Side-chain substitutions in a minibinder for an aromatic ring-opening dioxygenase

The target is an aromatic ring-opening dioxygenase from Pseudomonadota, or possibly one domain of it: MSGAPYHAHIYYADRERAAAAALRETFIALAEGGKDAPVLFVGRMMDRGVGPHPIPQYEIHFRERSVEEVVARIEASGLRALVHPLTDDDLADHTRLARWIGEPVQLDESTLDPPGRNQGVERFGKTDF

The starting minibinder has 63 residues: MRGRWRRYVRDPEEARIVMELLEMYERGASLDEIFRYLYDKYAGMSMHRLGRIASAVEEAIEE

Computed backbone of the complex, before any changes:
């Protein structure tokens, strides 16, 4: 269970984009090393609202064992972030199970999946799980 | 183009969008153009759905 999947979303205002990009490069470096790497996937910088996220952000994927390292790096950057596990309850993941760094962002909860939709879904692309 | 992505893109609407994006690729669009289109047009979908679609497109293009 210590290997539970996690996502973080790193938010940035326009003036913070360079800092967000610099942090993103450190996560890319941490993602080198395959399935045992501390970070498993670093997403594209989304310079607009997408899904539940109303402001610019990018996501990273990792396992529970890396949570404290990820959090420490985000805290050092001064950027706002959401850190959450991936369970079958997308709403809970983004509310009661969510860990916020900095001022919480008001999410668009209407875009979240109902329970059961993501169970058993194999993820592809870069190393996600 | 291979259809392995159909093993995990089971929702018909998601599959339709994957096919829409692959048609853009076949007509010469870059991946950057395709993903910008996806996130602009379908911004209201959940990140899980958008991620599945994007991964399916990448897999299909990489063979």
């Amino acid at each position: 269970m210590s290997g539970a999947p996690y996502h973080a979303h790193i938010y940035y205002a326009d003036r913070e984009r360079a800092a967000a990009a610099a942090l993103r490069e450190t996560f890319i470096a941490l993602a080198e090393g395959g399935k045992d790497a501390p970070v498993l996937f670093v997403g594209r910088m989304m310079d607009r609202g997408v899904g539940p996220h109303p402001i610019p952000q990018y996501e990273i994927h990792f396992r529970e064992r890396s949570v404290e390292e990820v959090v420490a790096r985000i805290e050092a950057s001064g950027l706002r972030a959401l850190v959450h596990p991936l369970t079958d309850d997308d709403l809970a993941d983004h509310t009661r199970l969510a860990r916020w760094i900095g001022e919480p962002v008001q999410l668009d909860e209407s875009t979240l999946d109902p329970p059961g939709r993501n169970q058993g879904v194999e993820r592809f692309g870069k190393t996600d799980f | 183009m291979r259809g392995r992505w159909r093993r995990y893109v089971r929702d018909p609407e998601e599959a339709r969008i994957v096919m829409e994006l692959l048609e853009m690729y076949e007509r010469g669009a870059s991946l950057d153009e395709i993903f910008r289109y996806l996130y602009d047009k379908y911004a209201g979908m959940s990140m899980h759905r958008l991620g599945r679609i994007a991964s399916a497109v990448e897999e299909a293009i990489e063979e």

The site consists largely of target loops, including R44 to H53 and the stretch around D113 and R117. Target strands contribute H7, H9, Q57, E59 and H61, and helices add D90 and T111. The binder meets this surface with helices 3 and 4 and the loop between them.

All structures and binding effects here are computed, and none is measured. Each candidate is made from, and compared with, the template, the best design so far. Residues belong to the binder unless marked as the target's.

1. What follows from F to I at position 35 and S to R at position 46? F35 rests against target R44, and S46 hydrogen-bonds to target D113. Computed binding goes down sharply, and no reliable pose emerges. Arginine may be too bulky for the serine's place, though either substitution could be responsible.

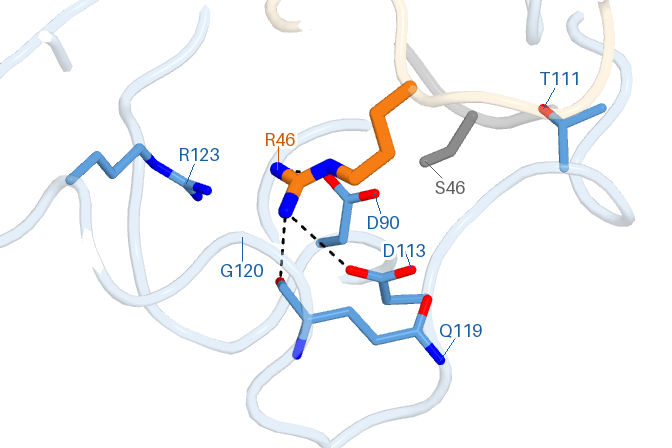
S to R at position 46 near target D90, T111 and D113, with the old side chain gray, the new one orange and target residues blue. These views use one predicted model apiece and draw its polar contacts as dashes; the description keeps to bonds found in a majority of the models.

2. How does F to E at position 35 fare alongside M to I at position 47? F35 touches target R44, while M47 lies against target V50 and H53. The pair is predicted to impair binding. Its pose is uncertain; branched isoleucine may fit less well than flexible methionine, but the effects are not separated.

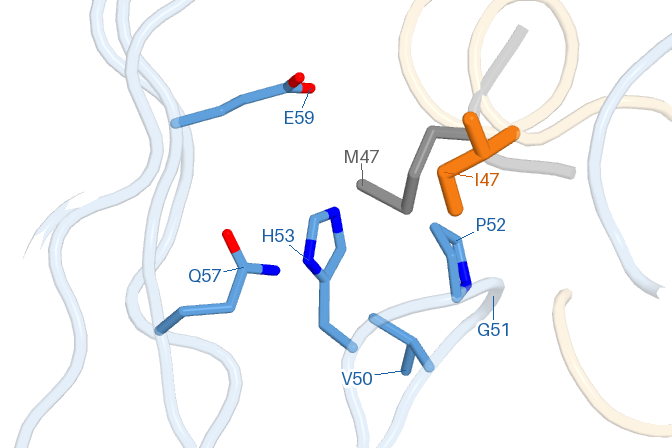
M to I at position 47, beside target V50, P52 and H53.

3. What does M to F at position 45 do? This loop methionine only grazes target G51 and T111. Predicted affinity increases, and the candidate becomes the template. Phenylalanine touches the same residues just as lightly, so the contacts do not explain the gain.

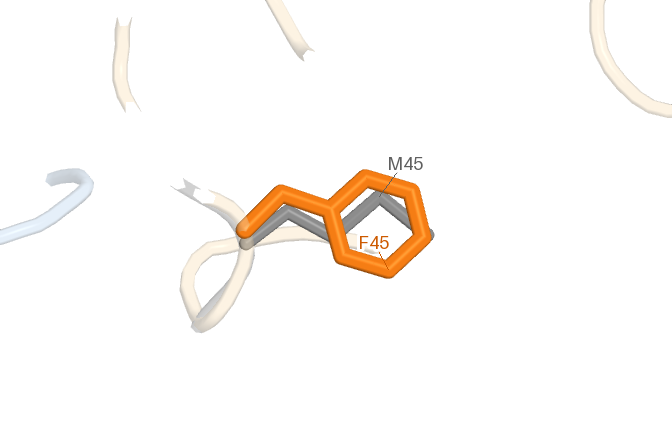
M to F at position 45, with no target residue close enough to draw.

4. What happens with R to F at position 52? In helix 4, R52 hydrogen-bonds to target N118 and leans on target V121, near the like-charged target R117. The substitution is strongly disfavored by the calculation. No dependable pose results, suggesting that arginine's polar reach matters more than relief from charge repulsion.

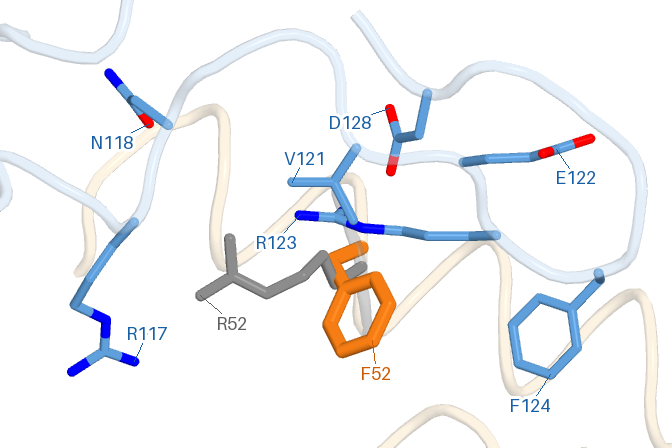
R to F at position 52, among target R117, N118 and V121.

5. What comes of R to S at position 10 with G to H at position 44? R10 has no lasting target contact, and G44 brushes target T111. Computed binding is essentially unchanged, so the template stays. Neither new residue engages the target further, which may explain the tolerance, although R52 gains a salt bridge to target D113.

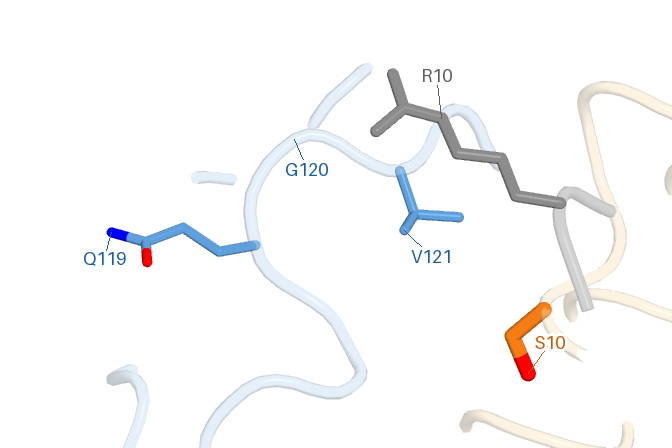
R to S at position 10, near target Q119, G120 and V121.

6. How does the binder respond to S to T at position 46? The serine hydrogen-bonds to target D113. Predicted affinity decreases steeply, and the binder cannot be placed with confidence. Threonine keeps a hydroxyl but adds a methyl group, so this loop position probably has little spare room.

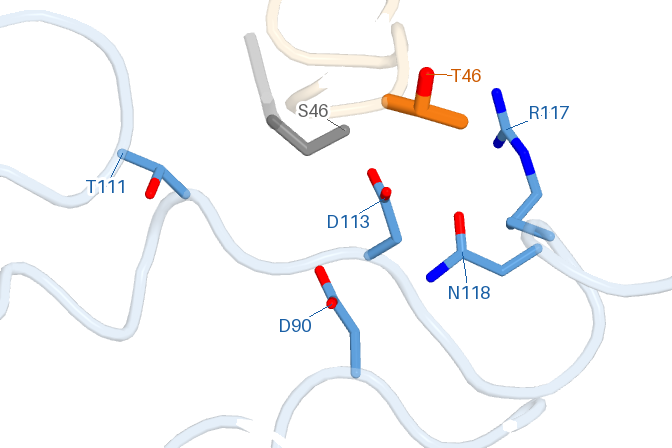
S to T at position 46, beside target D90, T111 and D113.

7. What about G to N at position 44 with M to Y at position 47? G44 skims target T111, and M47 nestles against target V50, P52 and H53. The combination is expected to reduce affinity. With no trustworthy pose, crowding by the rigid tyrosine ring is only a possible explanation.

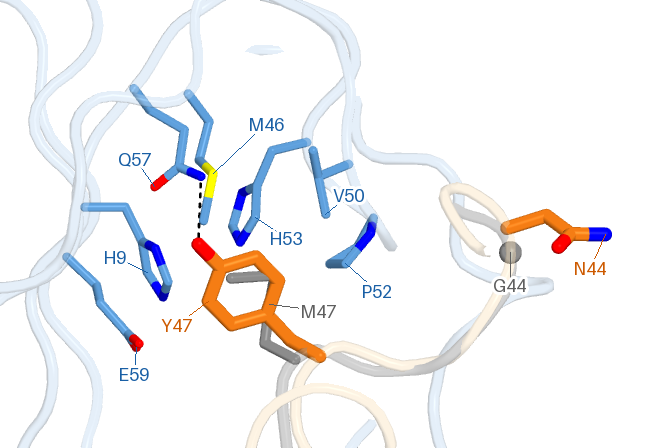
M to Y at position 47 and G to N at position 44, with target V50, P52 and H53.

8. What is the effect of H to N at position 48? H48 hydrogen-bonds to target D90 and touches target L86 and N118. Computed binding goes up, and N48 joins the template. Asparagine keeps the target D90 and N118 contacts and adds packing and a hydrogen bond with target R123. Elsewhere, Y8 reaches target R123 and R10 reaches target R117. A smaller amide may suit this polar patch better than a ring.

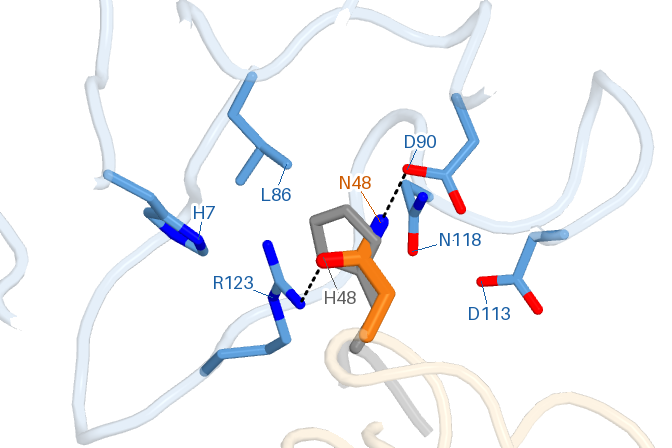
H to N at position 48, among target L86, D90, N118 and R123.

9. How do R to Q at position 10 and Y to N at position 39 fare together? R10 hydrogen-bonds to the target backbone at R117 and Q119 and touches target V121; Y39 rests on target M46. The calculation disfavors the pair. Q10 keeps only its target R117 contacts, while N39 still meets target M46. R7, Y8 and A43 also lose contacts, so the cost may be spread across the interface.

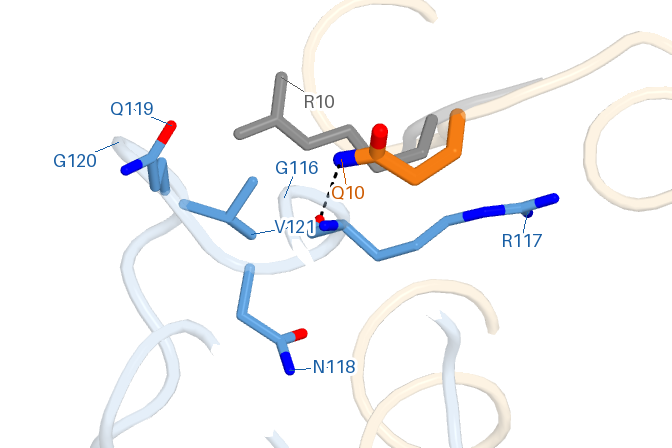
R to Q at position 10, near target R117, Q119 and V121.

10. What results from F to E at position 35 with G to D at position 51? F35 lies against target R44, while G51 hardly reaches target R123 and F124. Predicted affinity increases greatly, and both substitutions enter the template. E35 forms a salt bridge with target R44, and D51 presses against target R123 despite the nearby negative charge of target E59. R10 loses its hold on target R117. Charge pairing and added packing may both help, but neither is tested alone.

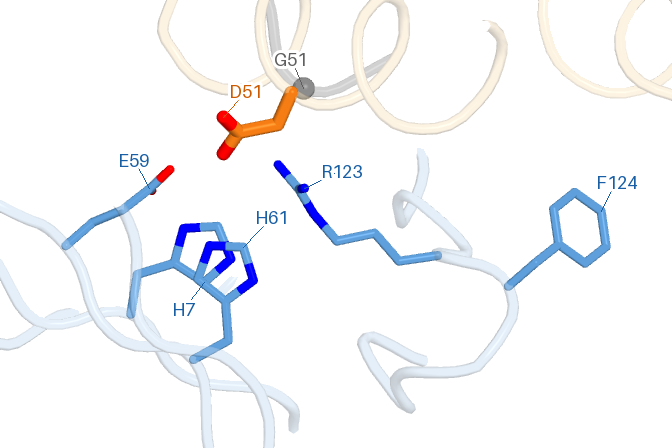
G to D at position 51, beside target E59, H61, R123 and F124.

11. What does D to I at position 51 bring? The aspartate touches target R123 and sits near the like-charged target E59. This substitution is predicted to impair binding severely. Isoleucine contacts target H61 instead, while Y8 and M47 lose some packing. The polar surroundings seem to suit aspartate better than a branched hydrocarbon, despite the apparent repulsion.

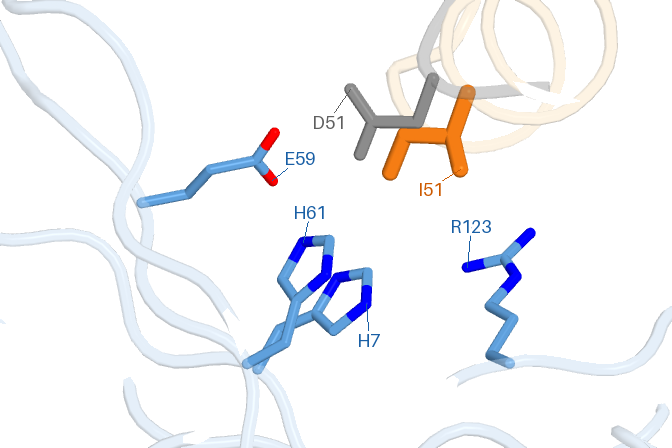
D to I at position 51, among target H7, E59, H61 and R123.

12. What happens with E to R at position 59? The binder's E59, in helix 4, makes no persistent target contact. Predicted affinity holds about level, and the template is kept. Arginine forms a salt bridge with target E122, perhaps too exposed to water to add much.

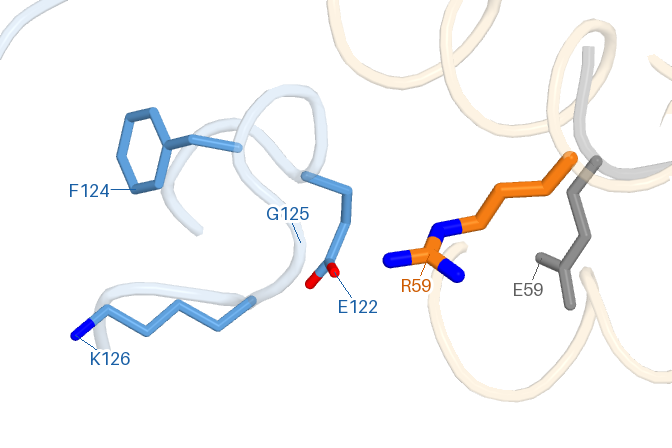
E to R at binder position 59, near target E122 and K126.

13. What follows from R to G at position 4 and S to N at position 46? R4 has no steady target partner; S46 hydrogen-bonds to target D113 and the target T111 backbone and touches target L112. Computed binding goes down markedly. The pose shifts: N46 bonds to target D90 and T111, N48 loses target D90, and M47 loses target H53. Asparagine may displace its neighbors, though glycine could also weaken helix 1.

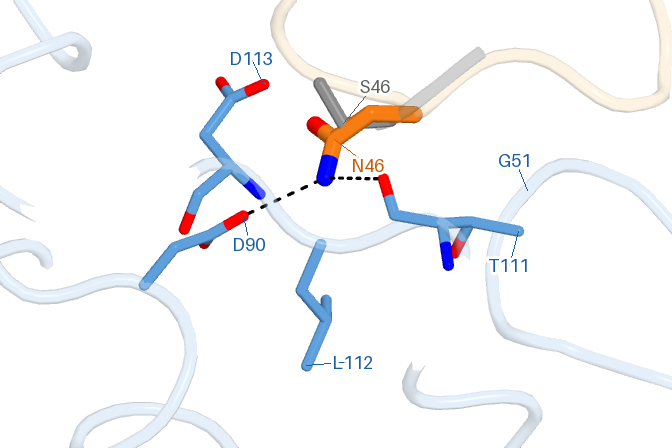
S to N at position 46, beside target D90, T111 and D113.

14. How does A to L at position 43 combine with M to T at position 47? A43 touches target V50 and shares a backbone hydrogen bond with target G51; M47 contacts target V50, H53 and E59. The pair is expected to reduce affinity greatly. No convincing pose is found. Leucine may crowd the loop, or threonine may be too short to replace methionine.

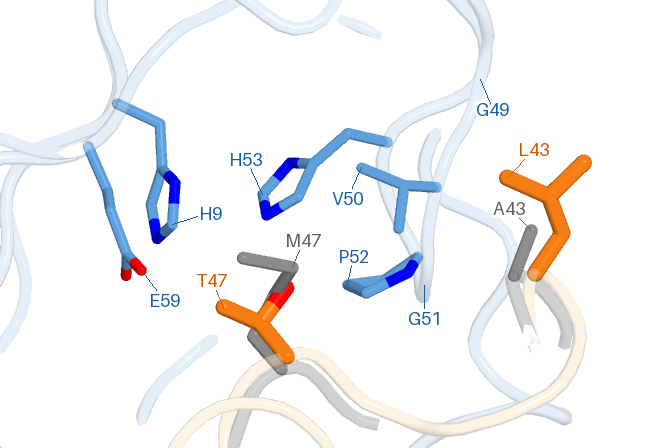
M to T at position 47 and A to L at position 43, laid onto the template's pose beside target V50, G51 and H53.

15. What about D to Y at position 11 with S to T at position 46? D11 forms a salt bridge with target R117, and S46 engages target T111, L112 and D113. The calculation heavily disfavors this candidate and leaves its pose unresolved. Threonine alone is costly in candidate 6, so it could account for the result without any effect from Y11.

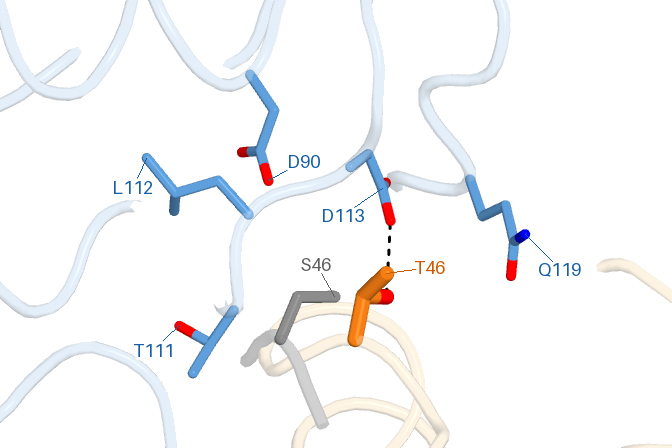
S to T at position 46, near target T111, L112 and D113.

16. What comes of G to N at position 44 with F to M at position 45? Both old residues lightly touch target T111, and F45 also grazes target G51. The pair is predicted to improve binding and becomes the template. Those contacts stay faint, while N48 gains a hydrogen bond to target D113, E35 loses its salt bridge and Y8 loses target E122. Local contacts do not explain the gain; an altered loop shape might.

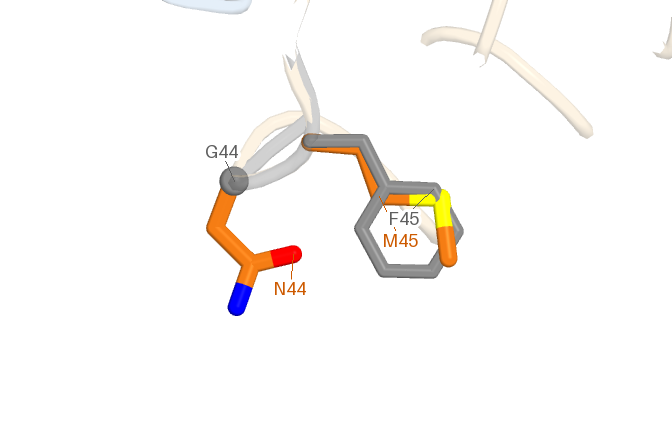
F to M at position 45 and G to N at position 44, with no target residue near enough to draw.

17. What is the effect of S to R at position 46 with D to M at position 51? S46 hydrogen-bonds to target T111 and D113, and D51 lies near target E59. Predicted affinity decreases sharply, with no reliable pose. Losing either small polar residue could be responsible, as candidates 6 and 11 suggest.

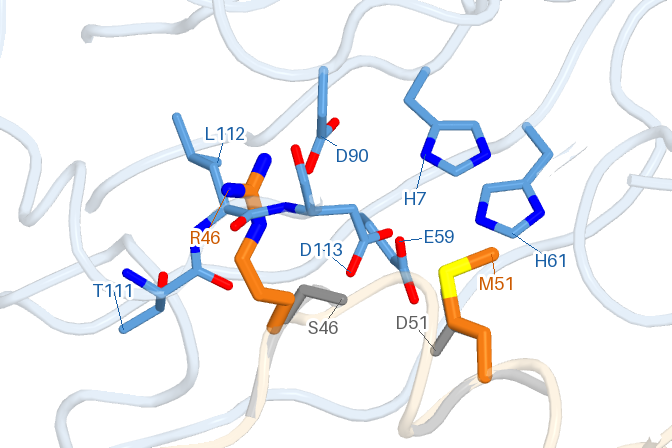
S to R at position 46 and D to M at position 51, laid onto the template's pose with target E59, T111 and D113.

Candidate 16 is the best design overall, with a confidently modelled interface and computed binding far above that of the start: MRGRWRRYVRDPEEARIVMELLEMYERGASLDEIERYLYDKYANMSMNRLDRIASAVEEAIEE

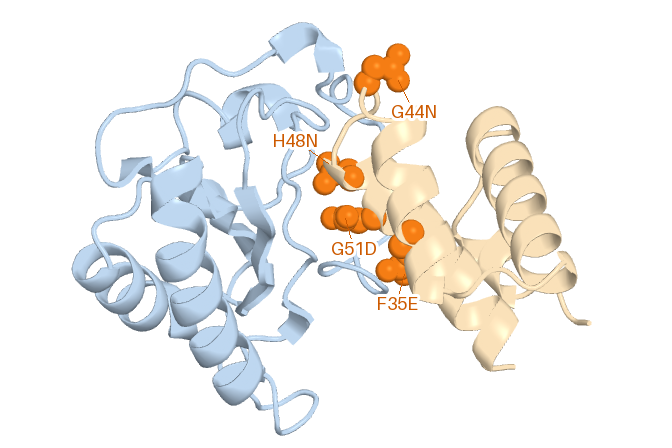
The final complex, with the target pale blue, the binder pale orange and side chains that differ from the start as orange spheres.

Against this target, the predictions favor small polar side chains at the heart of the interface: serine at position 46 for target T111 and D113, asparagine at 48 for target D90 and D113, and aspartate at 51. They favor arginine over phenylalanine at 52. A43 and M47 cover the target loop from V50 to H53, although their replacements are tested only in pairs. On helix 3, D32 and D40 pair with target R44 and R48, and Y39 rests on target M46. E35 and N44 belong to favored pairs, but their separate contributions are unknown.

The calculations argue against enlarging position 46, putting hydrophobic side chains at 51 or 52, and probably using branched or aromatic ones at 47. They also caution against judging by charge alone: a new salt bridge need not raise predicted affinity, and removing an apparent repulsion can lower it.